Substitutions in a minibinder against U three protein 23

The starting design is a helical minibinder of 68 residues, modelled against U three protein 23 from Sordariales, possibly a single domain of that protein.

Target sequence: MGKRTKQYKKLMRAFELLGFRQPYQLLITSDVLLDTVKLDLINLFQKTLSTKDVKPMITQCCIRALYAKNVPPNKDPTVVAAIDRAKTFERRRCGHLMDEDPLTERECMLSVVDPKGKGENKFRYVVVTQDEWLRDRLRSVVPTPLMYVRRSVMILEPMSSSSAKAREREERSK

Starting binder sequence: GKEELLKEFERLIKELEEVNKKYKVSTEYLDFLEVVYKKFENGEIDEEDAENHMFVLRQYKKKILRAN

The two are predicted to dock like this:
Amino acid sequence: MGKRTKQYKKLMRAFELLGFRQPYQLLITSDVLLDTVKLDLINLFQKTLSTKDVKPMITQCCIRALYAKNVPPNKDPTVVAAIDRAKTFERRRCGHLMDEDPLTERECMLSVVDPKGKGENKFRYVVVTQDEWLRDRLRSVVPTPLMYVRRSVMILEPMSSSSAKAREREERSK
Amino acid sequence: GKEELLKEFERLIKELEEVNKKYKVSTEYLDFLEVVYKKFENGEIDEEDAENHMFVLRQYKKKILRAN
């Protein structure tokens, strides 16, 4: 526990060199909320990132994905609990207003994190998601800290090769 | 605003009533929509919560129409 905490502090200092500032903006997908209903998720964020200055956020598409799982209503107390927690988070108004078909969480998250499609995490979001496919795609969006929960333990992924190269370039420019 | 959203609820309720009658599907989702409508009308849920529920129920309606 203490050794992992020290590793994560070092990692977040590297991300701060790349433009991250506290409070850390945490974009959270629905699967995290569903998998952590019995956990103190805010406490997990704060301990993992070694700060109380965290801003949990959820996009409109991601919170609507939870609402879709609650139809018919109140059948699954896990889903109800996940919705209740999601409602306490700041909404990232993603602007994906669709009368025909909604964006998937994957599509929404990629659009919000990299809005110009240039492989740049423009607003310096920290992404929290159980979806390995999404984390794999975001490793090439620079710089993007990635977190997930496994067996009640929150994991902060090591820096991607793309982000590590960006940190090296930033260090040389000093 | 609230008045505009209430009109959207009433429209969706009527549409879902017609779909339920035509395709003889469960009334469970319509009953839920009516509960959400009353909660919103009474101020028990805010506009965003109401909009999220309506969005999902519109997707349910589209699913029924596509399947039939």

The binder's third helix supplies most of the interface. Its Asn52, His53, Phe55 and Val56 lie against a target helix bearing Arg64, Tyr67 and Ala68. At one end, binder Glu48 and Asp49 pair with target Arg91 and Lys87, and at the other, binder Lys62 and Arg66 reach the target loop around Glu100 and Asp101. From the second helix, binder Tyr29 and Phe32 cover the target loop of Val71, Pro72 and Pro73. All structures and outcomes here are computed predictions, untested by experiment.

The first step combines F32R and E51L. Binder Phe32 rests on target Pro73, while binder Glu51 only grazes target Arg64. Introduced into the starting design, the pair produces a loss in predicted binding and is dropped. Arg32 merely brushes target Pro72 and Lys75, Leu51 makes no lasting contact, and the binder settles differently, its Tyr29 leaving target Val71. Arginine may suit a proline surface less well than an aromatic ring does, but the two substitutions cannot be separated.

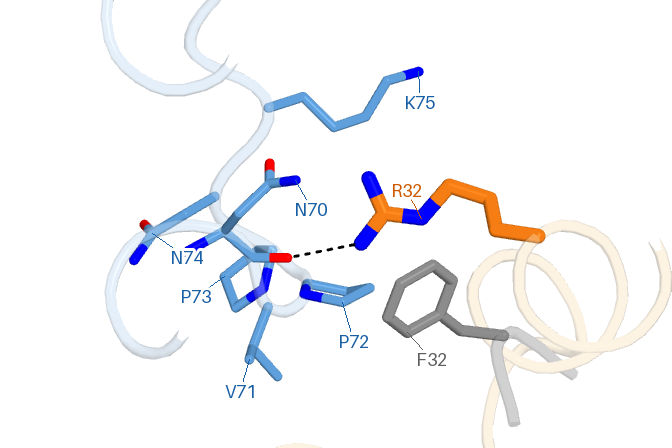
F32R beside target Pro72, Pro73 and Lys75, with the old side chain in gray, the new one in orange and target residues in blue. These views use one predicted model apiece and draw its polar contacts as dashes; the text goes by what most predictions agree on, which may be fewer bonds.

Next, E51Y alone replaces the glutamate that grazes target Arg64. With it, the binder is predicted to hold the target less firmly. Tyr51 only skims target Arg64, Leu97 and Met98, so it probably gives up a helpful negative charge near the arginine without burying much surface in return.

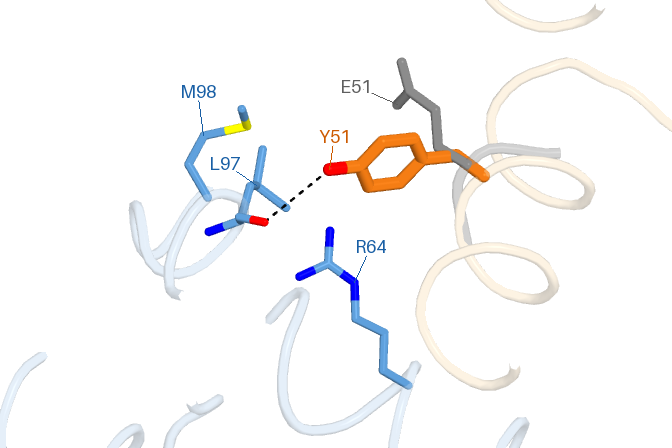
E51Y near target Arg64, Leu97 and Met98.

N52M changes a binder asparagine that hydrogen bonds to target Arg64 and lies against both that residue and Tyr67. The substitution is classed as reducing predicted affinity. Met52 extends its contacts to target Ile63 and Leu97 but loses the hydrogen bond, which suggests that the polar interaction is worth more here than added nonpolar surface.

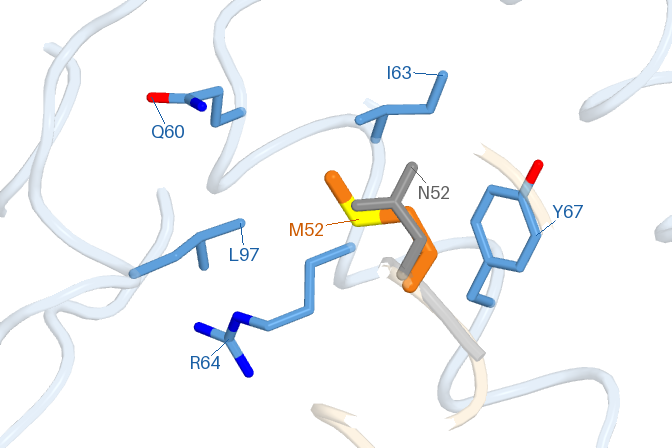
N52M among target Ile63, Arg64, Tyr67 and Leu97.

E10K and E18K together reverse two charges on the binder's first helix, where neither glutamate engages the target. This variant is predicted to perform better than the running best, and both substitutions are carried forward. The lysines also stay clear of the target, so the contacts do not explain the gain, and neither can be credited alone.

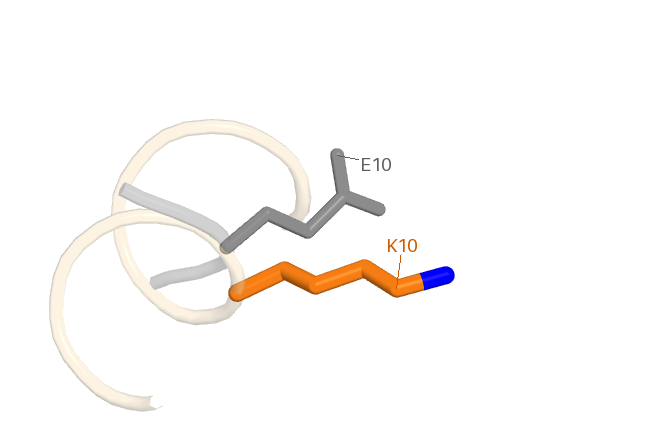
E10K, with no target residue near enough to be drawn.

E48I replaces the binder glutamate that lies along target Arg91 and forms a salt bridge with it. Introduced into the running best, it produces a large loss in predicted binding. Ile48 leans on target Lys87 instead, and although binder Asp46 picks up a salt bridge to that lysine, the link to Arg91 is gone. A hydrocarbon side chain is probably a poor partner for this basic patch.

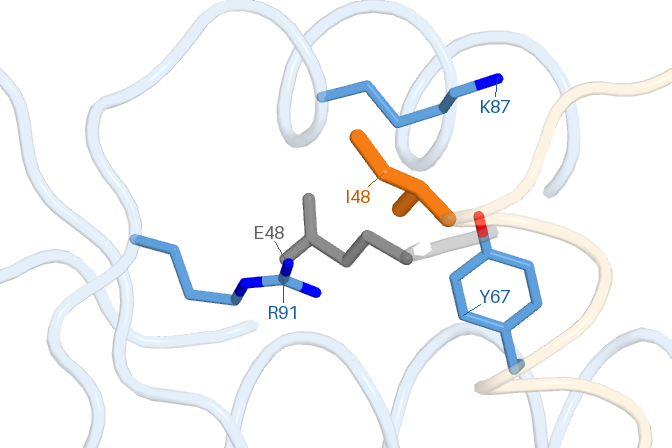
E48I with target Tyr67, Lys87 and Arg91.

E48D shortens the same glutamate, the partner of target Arg91, by one carbon. With E48D, the modelled binder holds the target more firmly, and this variant becomes the running best. Asp48 forms salt bridges with both Arg91 and Arg93 of the target, so the shorter side chain appears to place its charge where the arginines can share it.

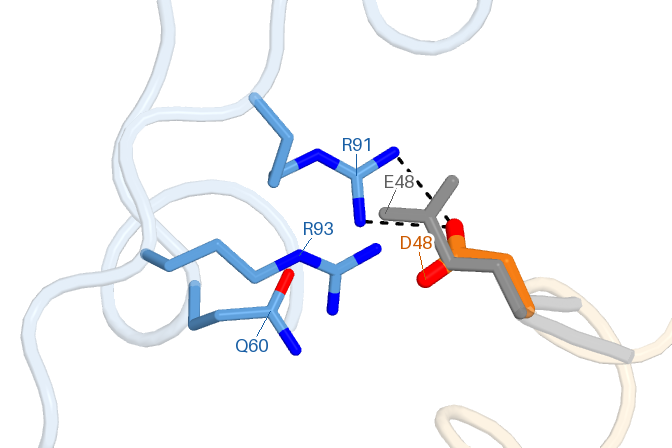
E48D with target Arg91 and Arg93.

E28H moves to the binder's second helix. In the running best, Glu28 lies across target Pro72 and Pro73 and forms a salt bridge with Lys75. The substitution is predicted to reduce affinity sharply. His28 keeps only the Pro73 contact, while binder Tyr29 loses target Pro72 and binder Tyr60 loses target Val71. The glutamate may anchor this loop so that neighboring binder residues can settle against it.

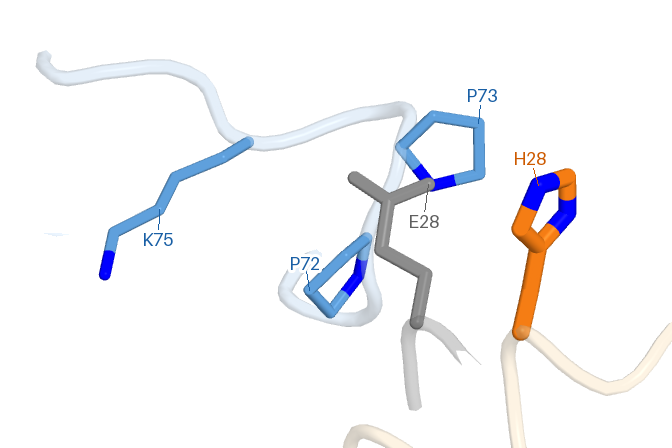
E28H with target Pro72, Pro73 and Lys75.

E34R reverses the charge of a second-helix glutamate that has no regular contact with the target. The variant is expected to perform on par with the running best and is not kept. Arg34 likewise stays out of the interface, which probably explains the tolerance.

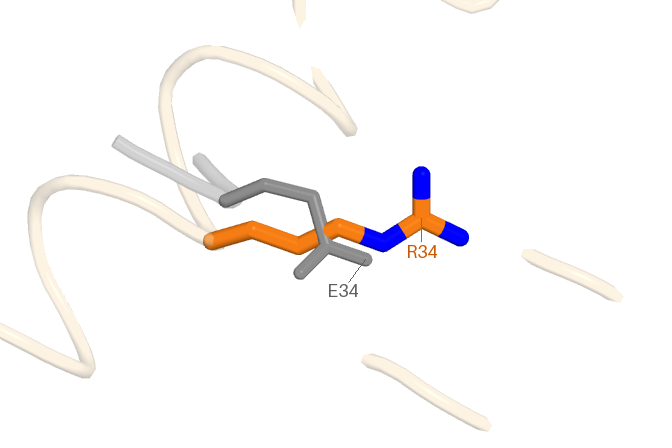
E34R, with no target residue within drawing range.

The next step pairs D48E with R66G. Binder Asp48 bridges target Arg91 and Arg93, and binder Arg66 pairs with target Asp101. Together the substitutions produce no net change in predicted binding, and the running best stands. Glu48 retains Arg91 but not Arg93, and Gly66 loses the salt bridge. The contacts do not account for a tie, but it hints that Arg66 is dispensable and that the advantage of aspartate over glutamate depends on context.

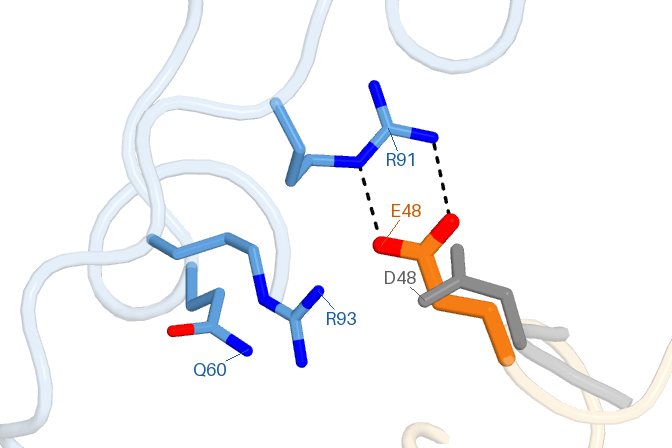
D48E with target Arg91 and Arg93.

K62I replaces a binder lysine that, in the running best, hydrogen bonds to the backbone of target Asp99. With K62I, the binder is computed to hold the target less firmly. Ile62 still touches Asp99 and binder Gln59 takes over the backbone bond, but the distant salt bridge between binder Glu28 and target Lys75 disappears. Lysine probably suits this acidic loop better than an uncharged, branched side chain.

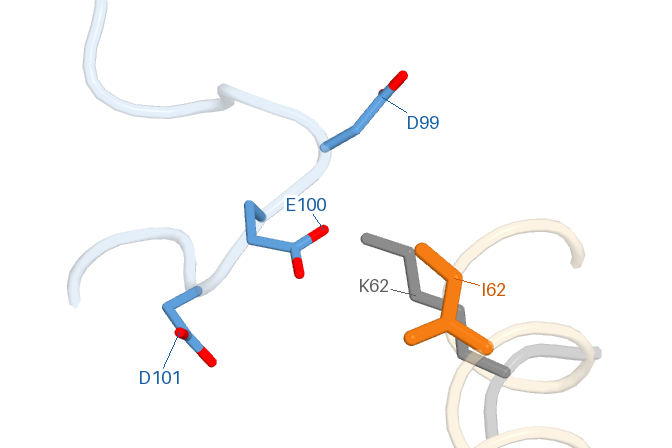
K62I beside target Asp99, Glu100 and Asp101.

D49A trims a binder aspartate that rests against target Tyr67, hydrogen bonds to it and forms a salt bridge with Lys87. This substitution counts as affinity-reducing in the prediction. Ala49 scarcely reaches either residue, and with no other contacts changing, the missing carboxylate is the likely cause.

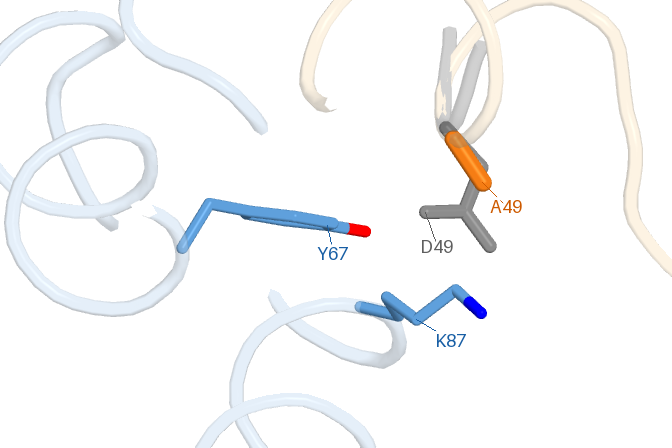
D49A with target Tyr67 and Lys87.

F32E and F55L replace two aromatic binder residues. Phe32 now sits on target Pro72, and Phe55 spans target Arg64, Met98 and Pro102. The variant is predicted to perform far worse than the running best. Glu32 stays on Pro72 and pairs with target Lys75, but binder Glu28 loses its own bridge to that lysine, and Leu55 reaches only Arg64. Competition between the glutamates, the smaller side chain at position 55, or both could be responsible.

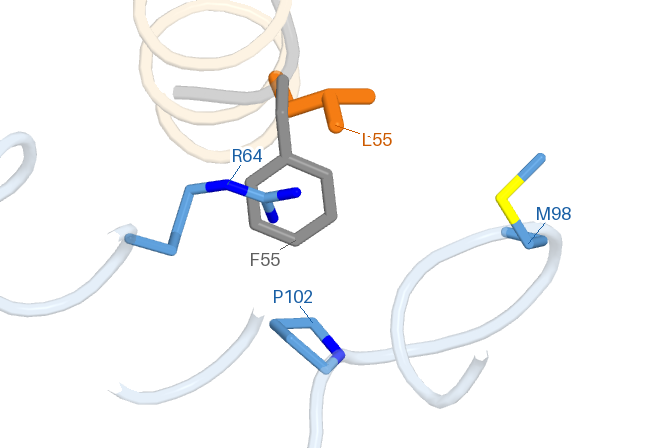
F55L with target Arg64, Met98 and Pro102.

E28V comes next with Q59N. Binder Glu28 contacts target Pro72, Pro73 and Lys75, and binder Gln59 lies against target Pro102. Introduced into the running best, the pair produces a large drop in predicted binding. Val28 retains only Pro72, and Asn59 all but loses Pro102. Binder Tyr29 and Tyr60 give up the same loop contacts as with E28H, which points toward position 28 without clearing Q59N.

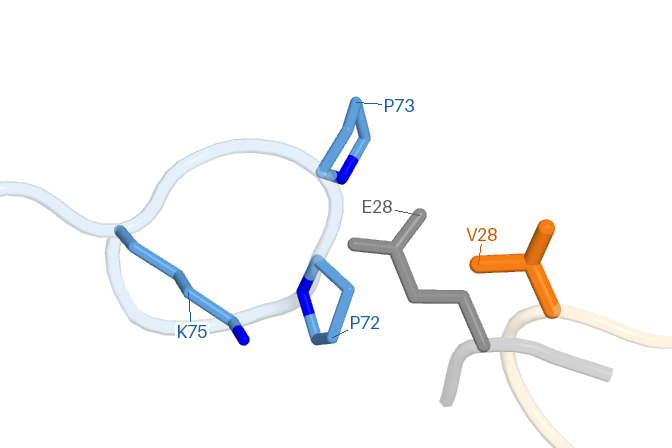
E28V with target Pro72, Pro73 and Lys75.

E28V is then combined with F32L, changing the binder's partner for target Lys75 and the ring that rests on target Pro72. With these, the binder is predicted to hold the target much less firmly. Val28 and Leu32 both touch Pro72, but the salt bridge and the same tyrosine contacts are lost. The shared valine is the likelier cause, and the effect of Leu32 remains unresolved.

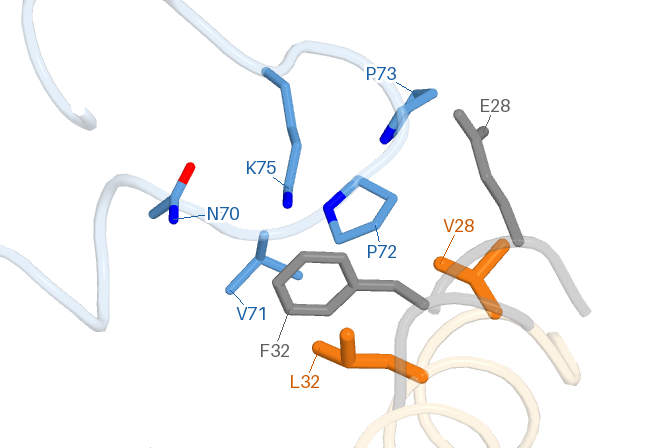
E28V and F32L along target Val71, Pro72, Pro73 and Lys75.

E28L alone puts a larger nonpolar side chain in place of the glutamate that spans target Pro72, Pro73 and Lys75. It is classed as strongly reducing predicted affinity. Leu28 keeps only Pro72, and both binder tyrosines again lose contacts with the loop. Histidine, valine and leucine differ in shape but all lack a negative charge, so the pairing with Lys75 is probably what matters.

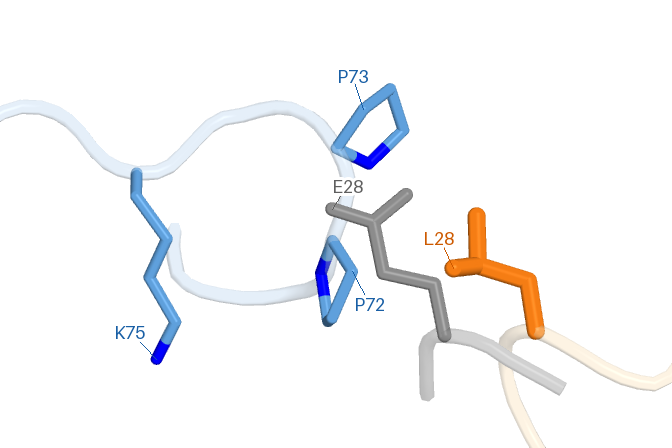
E28L with target Pro72, Pro73 and Lys75.

D48N and N52S alter the binder aspartate that bridges target Arg91 and Arg93 and the asparagine that hydrogen bonds to target Arg64. The variant is expected to perform worse than the running best. Asn48 keeps just a hydrogen bond to Arg93, Ser52 touches only target Tyr67, and binder Glu28 parts from target Lys75. Either the neutralized charge or the shortened reach could explain the decline.

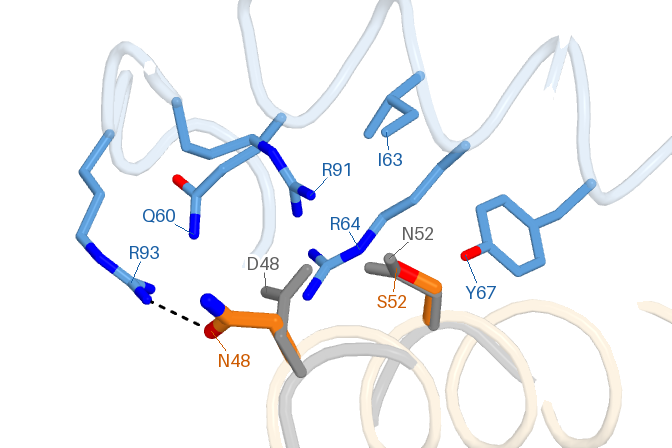
D48N and N52S with target Arg64, Tyr67, Arg91 and Arg93.

N52H puts a ring in place of the asparagine that contacts target Arg64 and Tyr67. Introduced into the running best, it produces a large loss in predicted binding. His52 touches target Ile63, Arg64 and Tyr67 without hydrogen bonding to the arginine, and the bridge from binder Glu28 to target Lys75 also breaks. Methionine and serine miss the same hydrogen bond, suggesting that asparagine has the length and geometry this site needs.

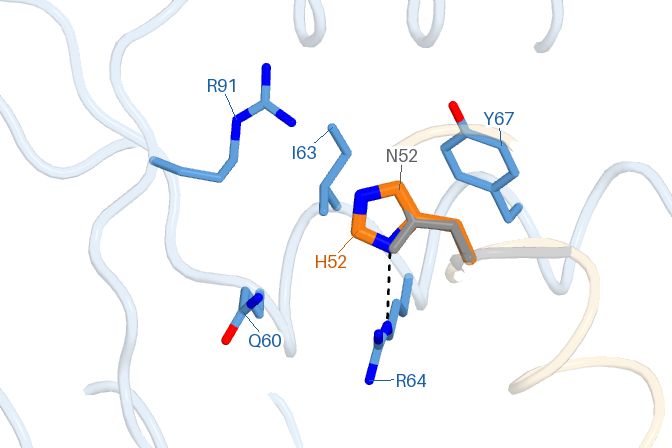
N52H with target Ile63, Arg64 and Tyr67.

The best design overall carries E10K, E18K and E48D. Its predicted binding is far better than that of the starting design, and its interface is modelled with confidence.

Final binder sequence: GKEELLKEFKRLIKELEKVNKKYKVSTEYLDFLEVVYKKFENGEIDEDDAENHMFVLRQYKKKILRAN

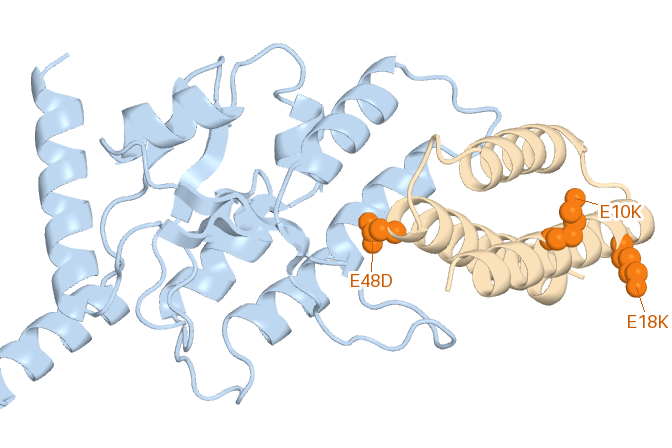
The final complex, with the target in pale blue, the binder in pale orange and the side chains that differ from the start as orange spheres.

The predictions favor a binder that meets this target's basic residues with well-placed acids: glutamate at binder position 28 for Lys75, aspartate at 49 for Lys87 and Tyr67, and an acid at 48, preferably aspartate, for Arg91 and Arg93. They also favor asparagine at 52 to hydrogen bond with target Arg64, lysine at 62 for the acidic loop around target Asp99, and glutamate over tyrosine at 51.

Binder Tyr29, Phe32, Phe55 and Tyr60 cover the target's nonpolar loop residues and are reasonable to keep, although the phenylalanines change only in paired substitutions and the tyrosines are untested. Binder position 34 appears tolerant, and 66 may be. The main thing to avoid is trading a salt bridge or hydrogen bond for nonpolar contact, which lowers predicted binding at binder positions 28, 48, 52 and 62.